# Tuning a nanobody against a putative gamma-glutamylcyclotransferase

The target is a putative gamma-glutamylcyclotransferase from Lachnospiraceae: MNNHKAKTQLETSQKLTAPYLFTYGTFRHPYVQKHILGRVIEGQEAVLEGYTINCAGQYYDIIEKADANVPGVILPLTEEELDRADIWEDVPLYKRCRKKVRIANGFVTAIVYVKTNRTEPFIELTDYASLSQLSEEKLKEAIDACVASHPELQNMHKQK

The starting binder is a 123-residue nanobody: QVQLQESGGGLVQAGGSLRLTCALSERADSFRLLGWFRQPPGKEREFVASLRYSSGTTHYTDSVKGRFTISRDNAENTLYLQMNSLKTEDTAVYYCAAVNFGSSPIIDGLAYWGQGTQVTVSS

In silico complex, binder last:
Amino acid sequence: MNNHKAKTQLETSQKLTAPYLFTYGTFRHPYVQKHILGRVIEGQEAVLEGYTINCAGQYYDIIEKADANVPGVILPLTEEELDRADIWEDVPLYKRCRKKVRIANGFVTAIVYVKTNRTEPFIELTDYASLSQLSEEKLKEAIDACVASHPELQNMHKQK
Amino acid sequence: QVQLQESGGGLVQAGGSLRLTCALSERADSFRLLGWFRQPPGKEREFVASLRYSSGTTHYTDSVKGRFTISRDNAENTLYLQMNSLKTEDTAVYYCAAVNFGSSPIIDGLAYWGQGTQVTVSS
Repeated sequence: MNNHKAKTQLETSQKLTAPYLFTYGTFRHPYVQKHILGRVIEGQEAVLEGYTINCAGQYYDIIEKADANVPGVILPLTEEELDRADIWEDVPLYKRCRKKVRIANGFVTAIVYVKTNRTEPFIELTDYASLSQLSEEKLKEAIDACVASHPELQNMHKQK
Repeated sequence: QVQLQESGGGLVQAGGSLRLTCALSERADSFRLLGWFRQPPGKEREFVASLRYSSGTTHYTDSVKGRFTISRDNAENTLYLQMNSLKTEDTAVYYCAAVNFGSSPIIDGLAYWGQGTQVTVSS
């Protein structure tokens, strides 16, 4: 529907909306959210349609595939929180991409981190349950090392 | 599977120097962060120094800045910690670490540690 008023209001609303992060990985974990983003964030279930997960390398990546879906969550972030997410994602090895994701009542545009250079072969992940298998103990070790080595993350601990 | 082996620890007088070496069983460029941690007697393990492999960016805890230097040798798959102007408070077991992080790691473990090497600084 192309109503001039409705289009203008929608565009204004989208411009003023805080960015969403779509995550299928460790940012779903409250411990990672708290120590990397600075707070625990209520997520909303979401689906990235037309993609699947490549598990060929040491890190998962998303790959376009018709009729495939990646389940995950969206997190409403501030720009500052998204800058901290860049550190955890080791930008520029991964980069921010804007993609449409399905939620309960329609679609939103969200940031998805995607591998910058794809040199790995394609091996499709067949058991998505494995995405939730990382233990808090092993996450803690990696988070502590990441935080200790990045001063911009260290100041968040004093606010929480 | 991933194994790290520290060497070069020992007893040294205050003001002296030691060079710690960490040999990695896999290529160092397989990890996003390489680092040194230490555990002083009766205390929890604490951060000392790190090297981000991709950029070469280094970071040091404040108490060692200007005295310690982290470095690597890609050809030998080795991480180093040069420790100068040692103080008695530097006494600890030193561990090297190889760390991956990010939203989507595939492996079950994110951090790998060596067995540790004792550094004792006498007055």

The site has two parts. The nanobody's CDR3 reaches among target residues T23–F27, C55–Y60 and W88–D90, making hydrogen bonds largely through its backbone. Alongside, framework and CDR side chains cover the target helix around E141–S149.

All structures and binding effects here come from a structure prediction model, not from experiments. Numbering is sequential along each chain, with no antibody scheme, and every mutation is in the binder.

## 1. L33W and S103R

Introduce L33W and S103R and what you get is a steep decline in predicted binding. L33 rests on target A145 and S149, while S103 hydrogen-bonds to target T26 and E89. Both replacements are much larger, so crowding is plausible, but the mutant cannot be placed reliably and neither can be blamed alone. We keep the starting design.

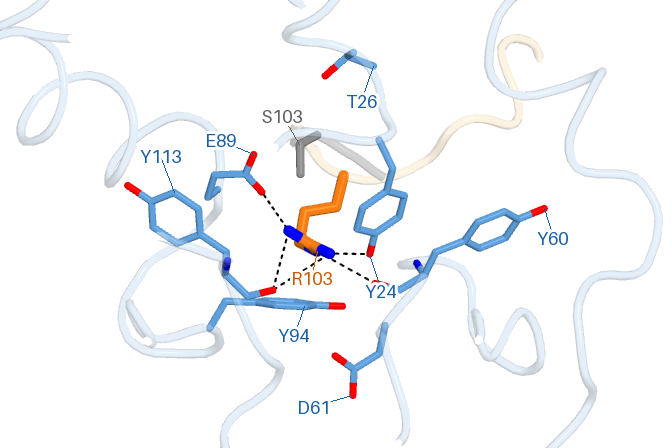
S103R near target T26, Y60 and E89, with the old side chain gray, the new one orange and target residues blue. The close-ups each come from a single predicted structure, whose polar contacts are dashed; some don't hold up in repeat predictions, and the text doesn't count them.

## 2. P105V

Relative to the starting design, P105V does not appreciably alter the predicted association. This CDR3 proline touches target T26, Y59 and L134, of which valine keeps only Y59. Elsewhere, binder G102 loses a hydrogen bond to target W88, and binder R32 gains contact with target Y94. The changes may roughly cancel, and the mutation is not adopted.

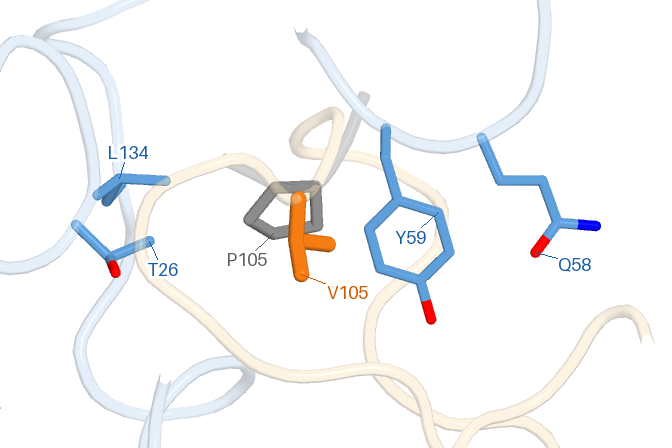
P105V beside target T26, Y59 and L134.

## 3. A111Y

What A111Y does is reduce predicted binding. At this CDR3 position, alanine and tyrosine both lie against target E141, so the ring finds no new partner. Binder R32 also loses its hydrogen bond to target Y59, which may contribute. Alanine stays.

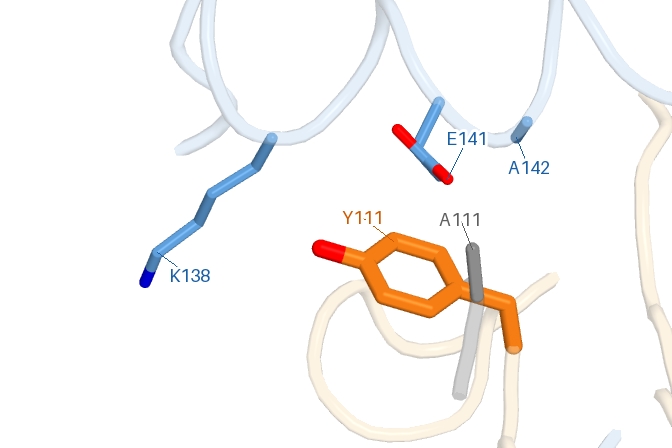
A111Y beside target K138, E141 and A142.

## 4. F101P and G102L

As a result of F101P and G102L, predicted affinity decreases sharply. In CDR3, F101 sits against target W88 and C146, and the backbone of the pair bonds to target T26, Y59 and W88. The mutant has no dependable bound structure. Proline removes an amide hydrogen and leucine adds bulk where there was no side chain, so either could disrupt this network. Both are dropped.

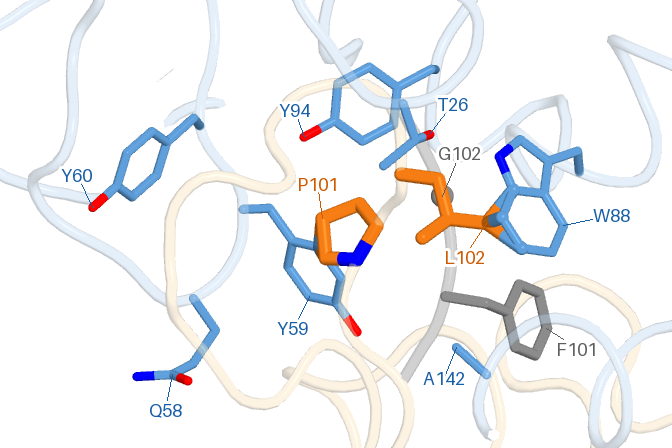
F101P and G102L among target T26, Y59 and W88.

## 5. N100R and I106H

Introduce N100R and I106H, both in CDR3, and predicted binding improves. N100 hydrogen-bonds to target Y59; the longer arginine still leans on that ring but bonds to target Q58. Histidine preserves isoleucine's contacts with the target's C55–Y60 loop and adds hydrogen bonds to its backbone at C55 and G57, which a hydrocarbon side chain cannot do. Either mutation could be responsible, and both enter the best design so far.

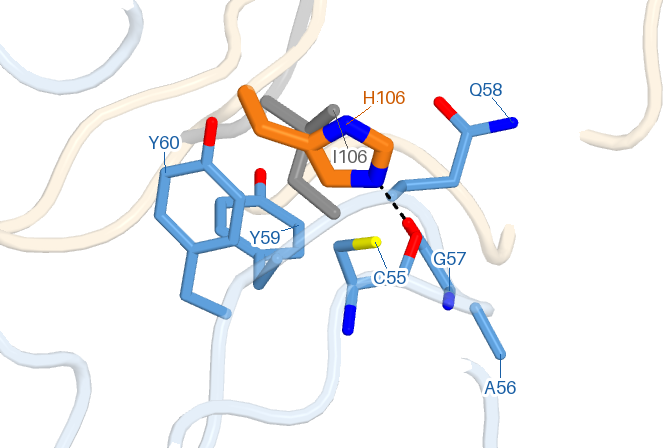
I106H against the target's C55–Y60 loop.

## 6. S103D and I107P

Relative to the best design so far, S103D with I107P strengthens the modelled association. Serine's side-chain bond to target E89 gives way to aspartate bonds with target T23 and the backbone of G25, T26 and F27. A run of backbone amides suits a carboxylate, perhaps enough to offset the nearby negative charge of E89.

Further along CDR3, I107 only grazes target Q58 and L134, whereas proline settles against target Y60 and L134. Binder H106 loses its bonds to target C55 and G57. Both mutations carry forward, their separate contributions unknown.

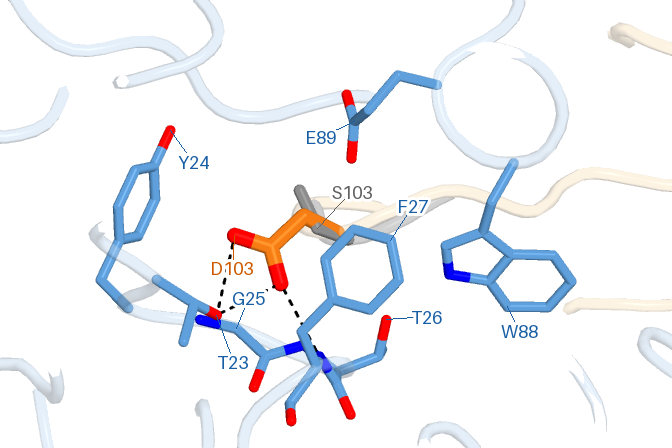
S103D beside target T23–F27, W88 and E89.

## 7. H59L and G102V

Together, H59L and G102V greatly reduce predicted binding. In CDR2, leucine keeps histidine's contacts with target S149 and P151. Valine touches target W88 but loses glycine's backbone bonds to target T26 and W88. That makes G102V the likelier culprit, though it is not tested alone. Neither is kept.

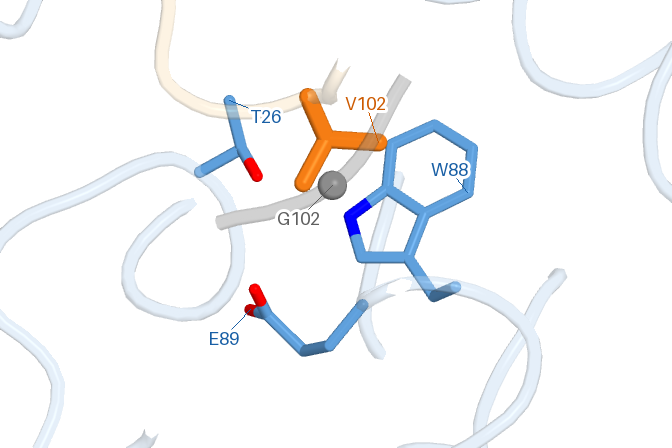
G102V beside target T26, W88 and E89.

## 8. L33P and L110N

With L33P and L110N, computed affinity falls a long way. L33 in CDR1 covers target A145 and S149, and L110 in CDR3 meets target L134, L139 and A142. Their replacements only skim the surface. Lost hydrophobic packing is a reasonable explanation, and both leucines stay.

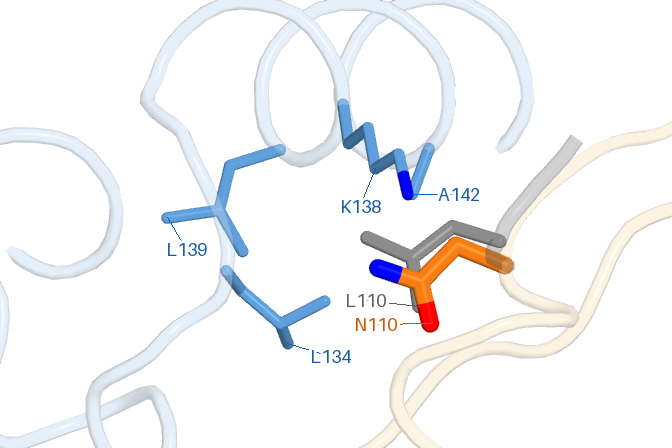
L110N near target L134, K138, L139 and A142.

## 9. R32K

Introduce R32K and you get essentially no shift in predicted binding. This CDR1 arginine contacts target Y59, E89, D90 and Y94 and bonds to the target backbone at W88 and E89. Lysine retains the positive charge, the Y59 and D90 contacts and the E89 bond, which apparently suffices. Arginine remains.

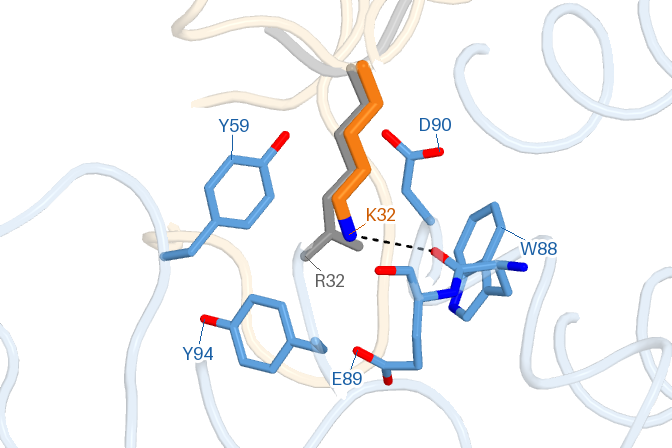
R32K among target Y59, W88, E89, D90 and Y94.

## 10. L110P

Compared with the best design so far, L110P severely weakens the predicted association. Leucine's packing against target L134, L139 and A142 disappears, proline makes no lasting contact, and the nanobody docks differently. Losing the hydrophobic anchor probably matters, though proline may also distort CDR3. The mutant is discarded.

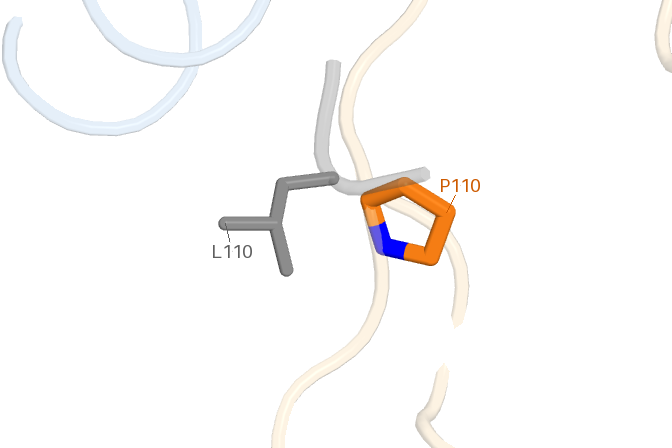
L110P with the old binder overlaid on the new pose, and no target residue near enough to draw.

## 11. P105V

What P105V does in the current background is boost predicted binding. Proline here touches target T26 and Y59, and valine again keeps only Y59. This time, binder S104 gains packing and a hydrogen bond with target Y94, and binder H106 gains contact with target C55, although binder R100 loses its bond to target Q58.

The same mutation was neutral in mutant 2, so the intervening CDR3 changes may let the loop profit from a freer backbone. Valine is adopted.

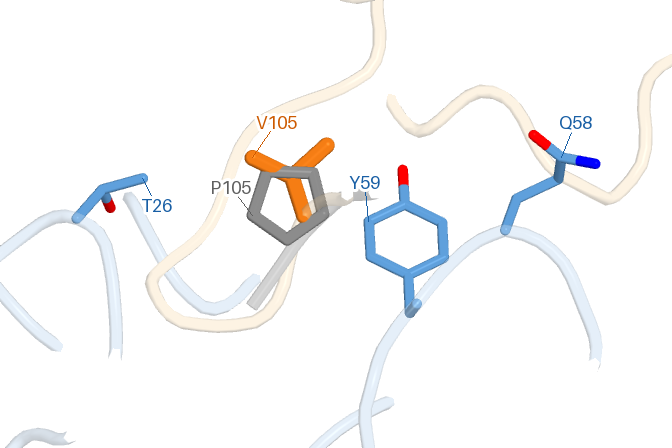
P105V beside target T26, Q58 and Y59.

## 12. V99M and P107F

As a result of V99M and P107F, expected affinity decreases. V99 touches target A142 and A145, but methionine keeps only A145. Phenylalanine retains proline's contact with target L134 while trading target Y60 for Q133. One or both larger side chains may fit CDR3's footprint less well, and neither is retained.

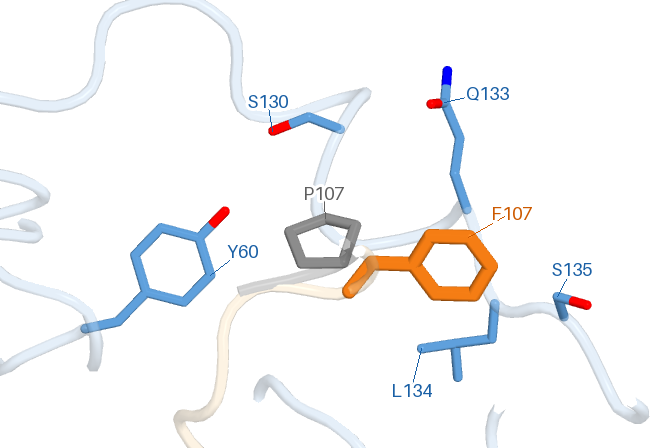
P107F near target Y60, Q133 and L134.

## 13. F31Y and S50N

Introduce F31Y and S50N and predicted binding declines. In CDR1, F31 brushes target Y59, while tyrosine holds no stable contact. In CDR2, asparagine lies more fully against target S149 than serine does. These contacts do not explain the loss, and the pair is set aside.

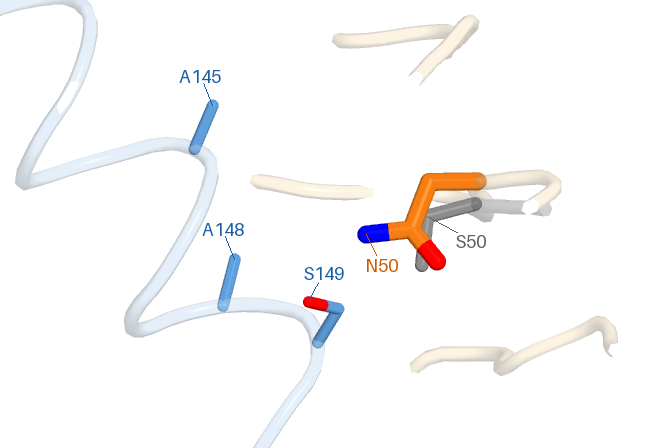
S50N beside target A145, A148 and S149.

## 14. H59W and S104L

Relative to the best design so far, H59W with S104L weakens the computed association. Tryptophan keeps histidine's contacts and adds a bond to the backbone of target A148. Leucine reaches target I62 but gives up serine's hydrogen bonds to target Y94 and the Y60 backbone. The missing hydroxyl may outweigh the additions, though the pairing leaves this uncertain. Both are dropped.

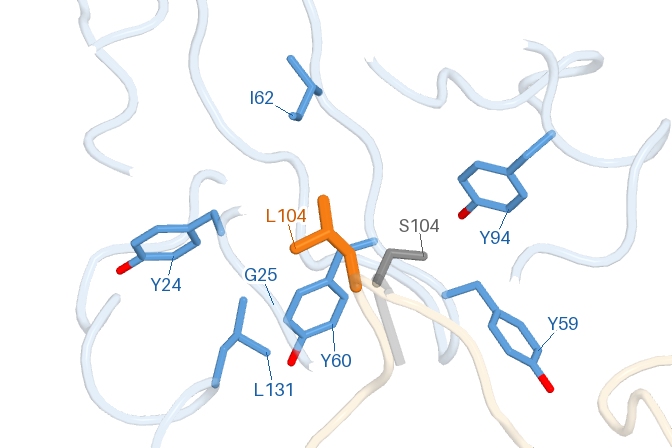
S104L among target Y24, Y60, I62 and Y94.

## 15. R52M

What R52M does is improve predicted binding. This CDR2 arginine hydrogen-bonds to target H150 and forms a salt bridge with target E152, whereas methionine simply rests on H150. Meanwhile, binder S50 gains a bond to target S149, and binder R100 regains its bond to target Q58. Those gains, or a lower cost of shedding water, may explain the result. Methionine is kept.

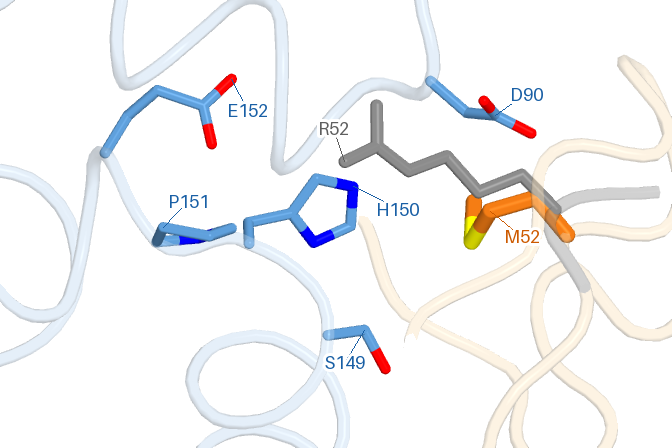
R52M near target D90, H150 and E152.

## The final design

Mutant 15 is the best overall, predicted to bind far better than the start. It carries R52M, N100R, S103D, P105V, I106H and I107P: QVQLQESGGGLVQAGGSLRLTCALSERADSFRLLGWFRQPPGKEREFVASLMYSSGTTHYTDSVKGRFTISRDNAENTLYLQMNSLKTEDTAVYYCAAVRFGDSVHPDGLAYWGQGTQVTVSS

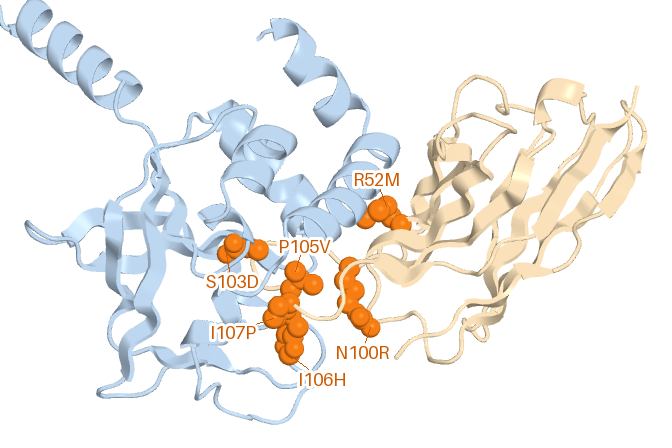
The final complex, with the target pale blue, the binder pale orange and side chains that differ from the start as orange spheres.

## What this target wants

The predictions favor a CDR3 that hydrogen-bonds closely to the target's backbone. Its core is aromatic F101, glycine at 102, a carboxylate at 103 facing target G25–F27, and a small hydroxyl side chain at 104. Binder R100 and H106 supply polar groups to the target loop around Q58, with compact V105 and P107 alongside. The gains at 100/106 and 103/107 are seen only as pairs, and V105 helps only in their company.

Along the target helix, the predictions favor hydrophobic packing from binder L33, V99 and especially L110, with methionine at 52 against target H150. Binder position 32 accepts arginine or lysine.

They disfavor proline at 110 and tyrosine at 111. Paired mutants also caution against bulk at 102–104, larger residues at 99 and 107, and giving up the leucines at 33 and 110.